# Nanobody design review: UPF0102 protein DD733_01700

The target is UPF0102 protein DD733_01700 from Bacillota.

Target sequence: MVIILSSVTFGKAGEKAARKRLLQTGYKILTDNYIAGAGELDIVAFKRGVLIFAEVKTRSGDRYGTPAEAVGEKKIACLRSAASAFIREQCKNGRVRVFYPFGISLKRRYKRTRNDIIEVYADRKTLRISKINHIKDAF

Starting nanobody: QVQLQESGGGLVQPGGSLRLSCAASGSIFSNYDFGWYRQPPGKQREWVATIFSNGIAVYADSVKGRFAISRDNAKNTVYLQMNDLKPEDTAVYYCNAERGKNESWGQGTQVTVSS

Folding the sequences together gives this model.
Amino acid sequence: MVIILSSVTFGKAGEKAARKRLLQTGYKILTDNYIAGAGELDIVAFKRGVLIFAEVKTRSGDRYGTPAEAVGEKKIACLRSAASAFIREQCKNGRVRVFYPFGISLKRRYKRTRNDIIEVYADRKTLRISKINHIKDAF
Amino acid sequence: QVQLQESGGGLVQPGGSLRLSCAASGSIFSNYDFGWYRQPPGKQREWVATIFSNGIAVYADSVKGRFAISRDNAKNTVYLQMNDLKPEDTAVYYCNAERGKNESWGQGTQVTVSS
């Protein structure tokens, strides 16, 4: 039963862990799994005037300490296409809607955008998170 | 499976232009994403551009602003317009078609940019 869903569950565990880390480090999460343009944005976040597009890579914990595979050039182009589409669809005049507690939302100005990679190391069997590596301005 | 045939390669001077064509036959053209890849002499094949079934195009940084990929669904043909060609664009250019995990490749057409 768990084995049948383990690959989907593994990736979702990584995304959940990445989202939690972003919240713990002061980011506001705007959306997850946003399909736009030529791709999908795993996490869209905001912090102190920066609009962040974060790609989550879930790796097996036994891969910790090995060289990470680079994100391929085609994938980067797809992510940039998706980010541009998000801006066209969800942003107006350099502003994006940010959600706060108690049902409050405000349009906040952003001064720049940033593309991040969040590597999440997890055990494939237990889904325990052993390490998260947040690579800011990865591309 | 879709079958692909490239054409339009040749010898051109730096700063010149060429248009490559990729004729597709067999399966339903509109369901495929198409791409161009190139293999420079002595190097591995590298991605150049992709046009998705929804019409959106993405480009490698090295060709952005100089190359334009397009598709004509009525003619089952994909094009690569190459402008402002440079010696480093010299390569065998391959057309690629993708749907899910299925992939098809053409035989390639040579582009040589030399003075």

All structures and binding outcomes here are computed predictions, with no measurements behind them.

## Step 1: I56S, V58M, Y59I

In the binder's CDR2, Ile56 rests on target Gly37 and Ala38, while Val58 packs against target Ala77 and Tyr59 grazes it. Replacing all three is predicted to weaken binding greatly, so the starting design remains the current lead. No reliable pose emerges, though losing Ile56's hydrophobic cover of the target loop may contribute.

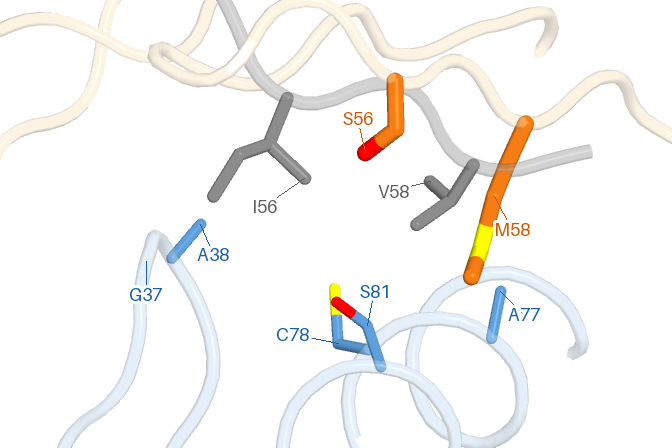
V58M and I56S near target Gly37, Ala38 and Ala77, with old side chains gray, new ones orange and target residues blue. In every panel, a dashed line is a polar contact in that particular model; the description keeps to bonds found in a majority of the models.

## Step 2: F52V, V58A, E98R

Binder Phe52, in CDR2, lies against target Ala38 and Cys78, and Val58 meets Ala77. In CDR3, Glu98 forms a salt bridge with target Lys74. Predicted binding weakens sharply, and the changes are dropped. The variant cannot be placed with confidence, but arginine would plausibly repel the lysine that glutamate attracts.

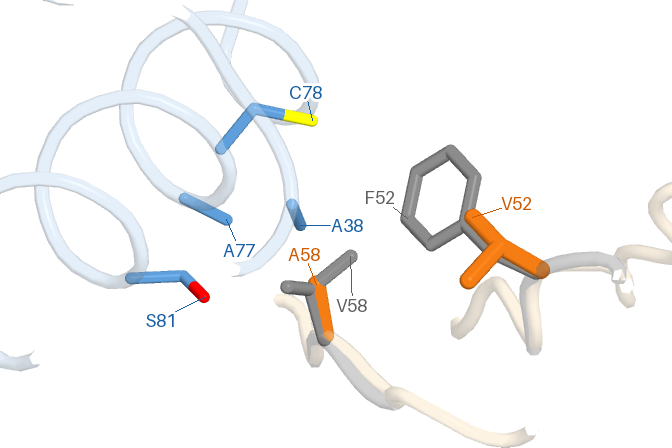
V58A and F52V, overlaid on the earlier pose, near target Ala38, Ala77 and Cys78.

## Step 3: T50I, F52M, V58A

This step changes three CDR2 residues: Thr50 against target Lys74, Phe52 against Ala38 and Cys78, and Val58 against Ala77. The combination is predicted to weaken binding severely and is set aside. Its binding mode is uncertain, so contacts offer no explanation.

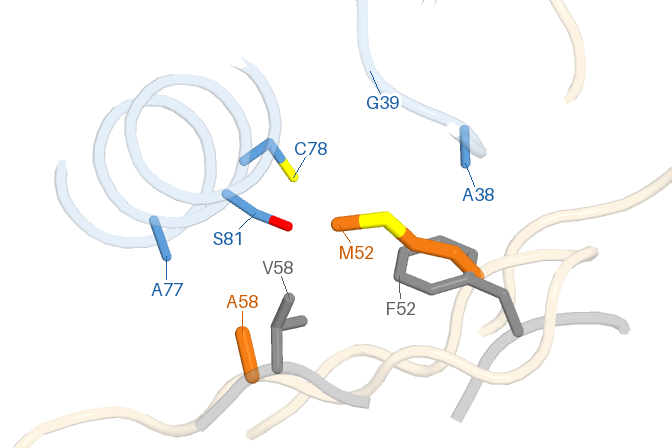
F52M and V58A beside target Ala38, Ala77 and Cys78.

## Step 4: F52W, N54P, Y59F

Binder Phe52 covers target Ala38 and Cys78, whereas Asn54 and Tyr59 only brush target Gly37 and Ala77, respectively. Much weaker binding is predicted, and the current lead stays. There is no dependable pose; tryptophan may crowd the site, or proline may distort CDR2.

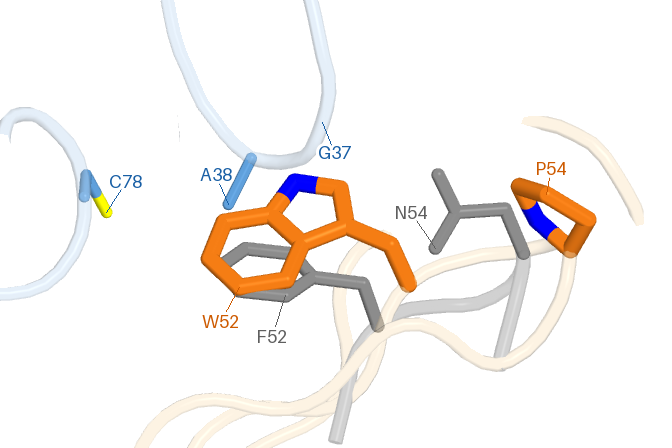
F52W and N54P near target Gly37, Ala38 and Cys78.

## Step 5: F52Y, Y59F, E98P

The binder's Phe52 sits on target Ala38 and Cys78, its Tyr59 skims Ala77, and its Glu98 pairs with Lys74. These changes are predicted to weaken binding markedly and are not kept. The new contacts are unresolved, but proline cannot form the salt bridge, which is one likely cost.

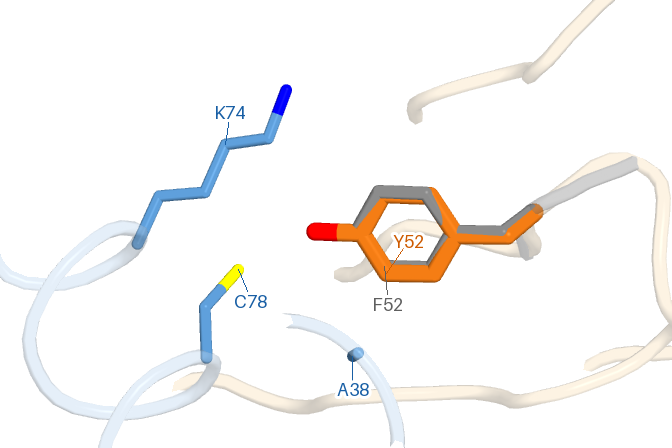
F52Y, laid onto the earlier pose, with target Ala38, Lys74 and Cys78.

## Step 6: T50W, N54Y, I56Y

Aromatics replace binder Thr50, next to target Lys74, and binder Asn54 and Ile56, at the target's Gly37–Ala38 loop. Modelled binding falls far below that of the current lead, which stands. No convincing complex forms, perhaps because three large rings keep the surfaces apart.

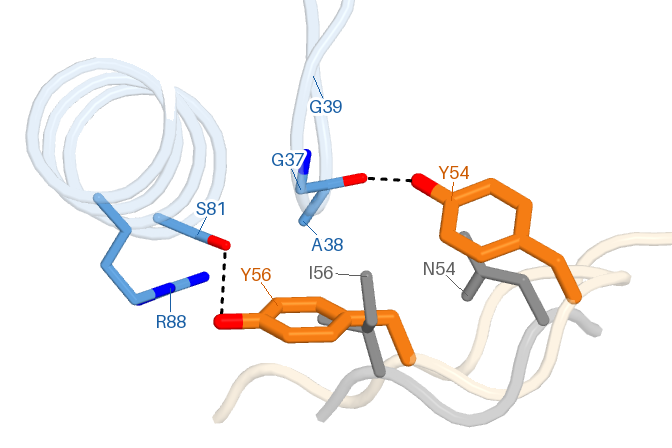
I56Y and N54Y near target Gly37, Ala38, Ser81 and Arg88.

## Step 7: T50F, F52L, E98P

Binder Thr50 and Glu98 both engage target Lys74, and Phe52 contacts target Ala38 and Cys78. A large predicted weakening rules this set out. With no trustworthy pose, disruption around Lys74 is only a plausible cause.

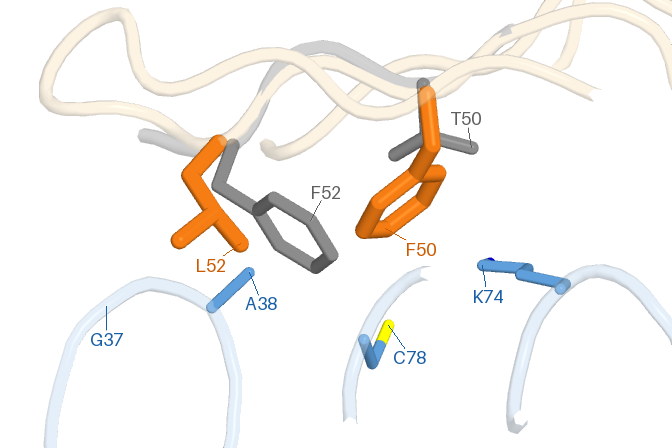
F52L and T50F, overlaid on the earlier pose, near target Ala38, Lys74 and Cys78.

## Step 8: N31L, F52S, V58I

Binder Asn31, in CDR1, has no stable target contact. Phe52 leans on target Ala38 and Cys78, and Val58 on Ala77. Together the changes are predicted to strengthen binding, and the variant becomes the current lead.

Ser52 keeps the Ala38 contact but gives up Cys78, while Ile58 spans Ala38, Ala77 and Cys78. Leu31 makes no lasting contact. Removing the ring may let CDR2 settle closer to the target loop, although no single change can be credited.

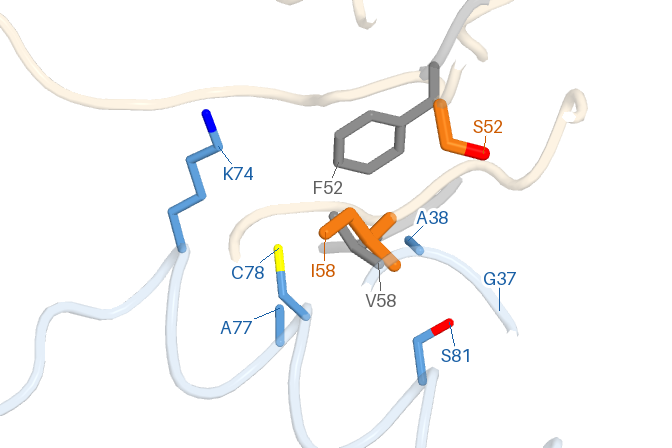
V58I and F52S with target Ala38, Ala77 and Cys78.

## Step 9: T50Y, I56A, E98V

In the current lead, Thr50 packs against target Lys74, Glu98 pairs with its charge, and Ile56 covers target Gly37 and Ala38. This step is predicted to weaken binding and is not adopted.

Tyr50 reaches both Ala38 and Lys74, and Ala56 retains the loop contacts, but Val98 has no steady partner. The added packing probably fails to repay the lost salt bridge.

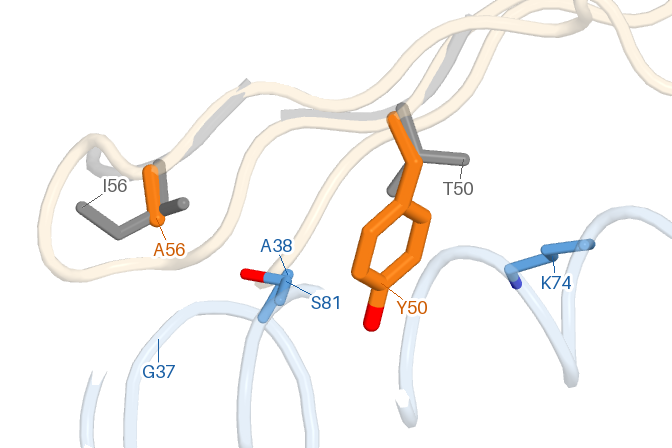
I56A and T50Y beside target Gly37, Ala38 and Lys74.

## Step 10: D33N, I58V, N102A

Neither Asp33 in the binder's CDR1 nor Asn102 in its CDR3 touches the target consistently. Ile58, which reverts to valine, contacts target Ala38, Ala77 and Cys78. Stronger binding is predicted, and all three changes enter the current lead.

Val58 holds Ala38 and Ala77 but loses Cys78, and Asn33 and Ala102 gain no stable partners, so these contacts do not explain the gain. An indirect effect on charge or loop shape is possible.

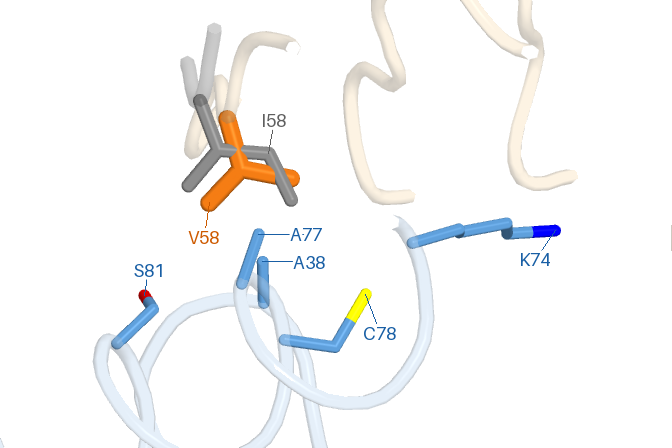
I58V near target Ala38, Ala77 and Cys78.

## Step 11: T50M, N54R, E98N

Binder Thr50 now only grazes target Lys74, Asn54 brushes target Gly37, and Glu98 still bridges to Lys74. The changes are predicted to weaken binding substantially, leaving the current lead in place.

Met50 packs against Lys74 and Arg54 hydrogen-bonds to the Gly37 backbone. However, Asn98 scarcely reaches Lys74, and binder Ser52 loses target Ala38. Those losses appear to outweigh the new contacts.

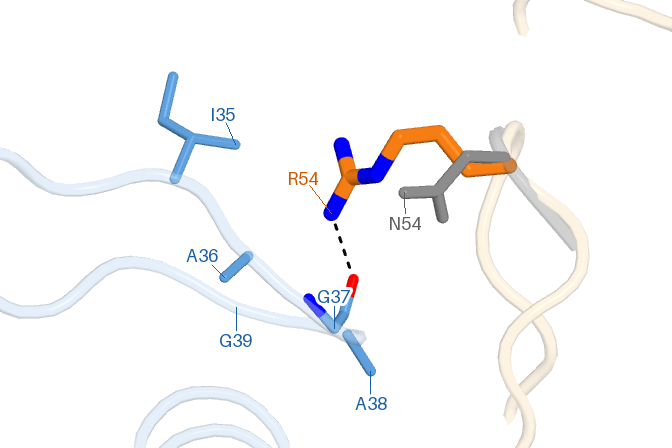
N54R beside the target stretch from Ile35 to Gly39.

## Step 12: S52G, V58T, K101P

The binder's Ser52 touches target Ala38, its Val58 meets Ala38 and Ala77, and its CDR3 residue Lys101 hydrogen-bonds to target Ser7. Computed binding weakens greatly, and the variant is discarded. Its pose is unreliable, but proline lacks lysine's hydrogen-bond donor, and threonine may be too polar for the two alanines.

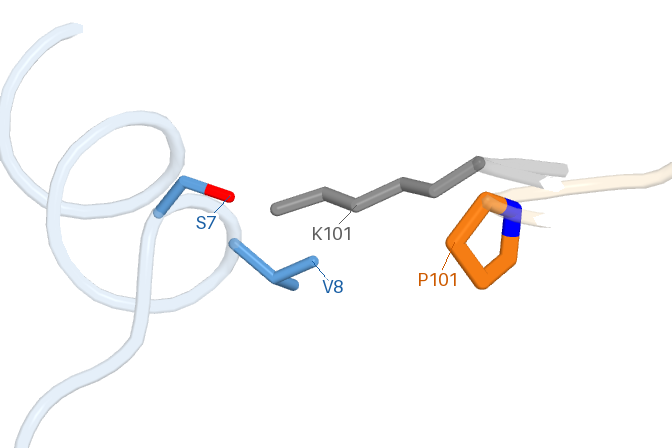
K101P, laid onto the earlier pose, near target Ser7 and Val8.

## Step 13: N54R, E98D, K101I

Binder Asn54 lightly touches target Gly37, while Glu98 and Lys101 make polar links to target Lys74 and Ser7, respectively. The prediction is for far weaker binding, so the current lead holds. No clear pose results. Aspartate keeps the charge but may be too short, and isoleucine's side chain cannot hydrogen-bond to Ser7.

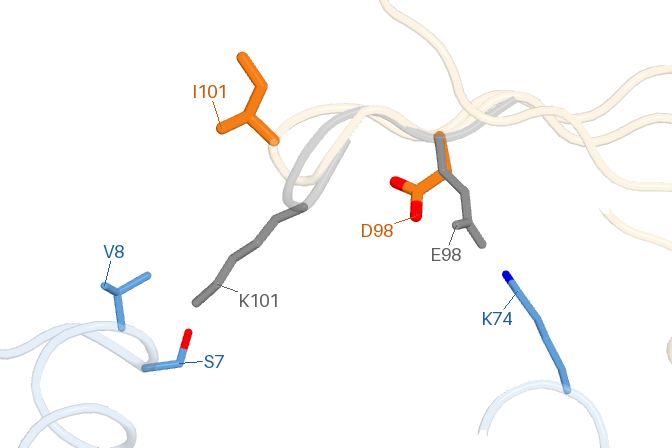
K101I and E98D, overlaid on the earlier pose, with target Ser7, Val8 and Lys74.

## Step 14: S52N, I56L, K101T

Binder Ser52 and Ile56 share target Ala38, Ile56 also covers Gly37, and Lys101 bonds to target Ser7. This set is predicted to weaken binding sharply and is not carried forward.

Asn52 gains a hydrogen bond to the Gly37 backbone, but Leu56 packs only against Gly37 and Thr101 has no stable contact. Reduced cover of Ala38 and the missing Ser7 bond are likely costs.

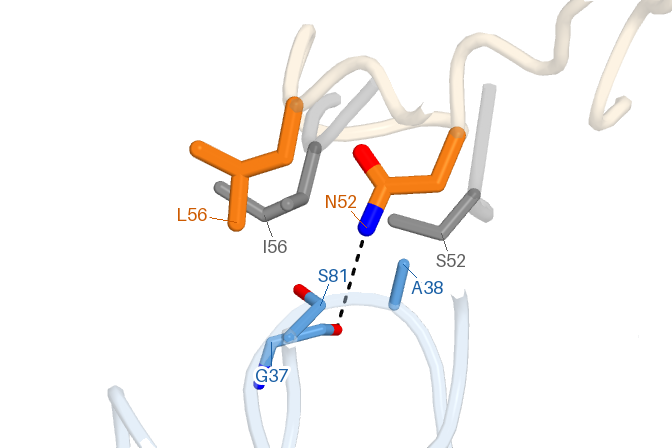
I56L and S52N near target Gly37, Ala38 and Ser81.

## Step 15: I56V, V58E, Y59R

The binder's Ile56 and Val58 together cover target Gly37, Ala38 and Ala77, with Tyr59 at the edge of Ala77. Predicted binding drops steeply, and the current lead is retained. The complex is poorly defined; placing glutamate against two alanine methyl groups may be costly.

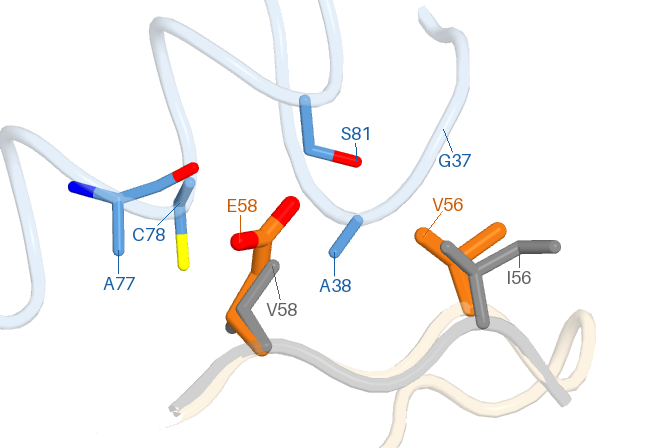
V58E and I56V, laid onto the earlier pose, near target Gly37, Ala38 and Ala77.

## Step 16: S52W, N54E, E98Q

Binder Ser52 rests on target Ala38, Asn54 skims target Gly37, and Glu98 pairs with target Lys74. The changes are predicted to weaken binding greatly and are dropped. No credible pose is found, though tryptophan may be too bulky and neutral glutamine cannot preserve the salt bridge.

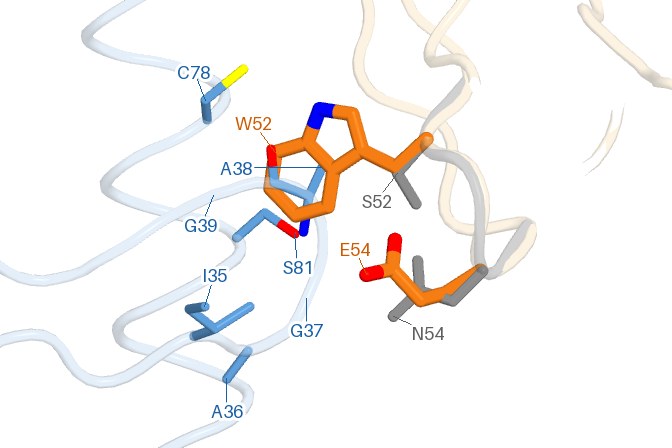
S52W and N54E, overlaid on the earlier pose, near target Gly37, Ala38 and Cys78.

## The final design

The best design comes from step 10 and carries N31L, D33N, F52S and N102A, with position 58 back at valine.

Final nanobody: QVQLQESGGGLVQPGGSLRLSCAASGSIFSLYNFGWYRQPPGKQREWVATISSNGIAVYADSVKGRFAISRDNAKNTVYLQMNDLKPEDTAVYYCNAERGKAESWGQGTQVTVSS

It is predicted to bind far more strongly than the starting design, with moderate confidence in the modelled interface.

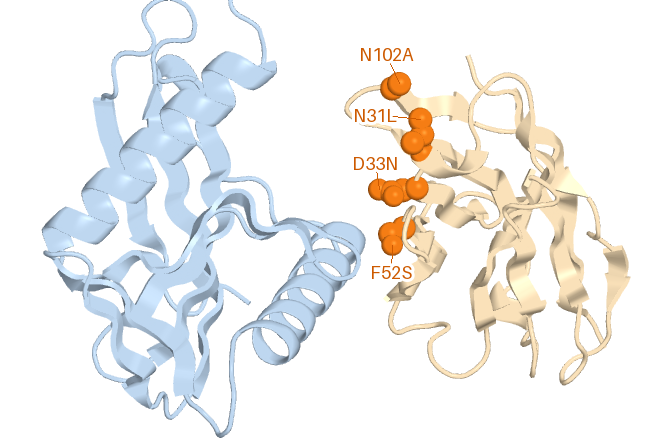
The whole final complex, with the target pale blue, the binder pale orange and the side chains from N31L, D33N, F52S and N102A as orange spheres.

## What this target wants

The predictions favor polar partners for the target's helical Lys74: a salt bridge from binder Glu98 and a hydrogen bond from framework Tyr37. Framework Trp47 packs across target Glu73, Lys74 and Ala77, and binder Asp61 makes a backbone hydrogen bond with Glu73 despite their like charges. These framework positions are untested. Binder Lys101 adds a long hydrogen-bond donor for target Ser7.

At target Gly37, Ala38 and Ala77, the predictions favor compact packing, with a small serine at binder position 52, isoleucine at 56, and valine or isoleucine at 58. Packing against target Cys78 appears dispensable.

The predictions disfavor variants that replace Glu98 or Lys101, enlarge Thr50, put tryptophan at 52, or make position 58 polar or charged. New hydrogen bonds to the target's Gly37 backbone do not rescue variants that lose other contacts. Every step combines changes, so each single-position preference remains an inference.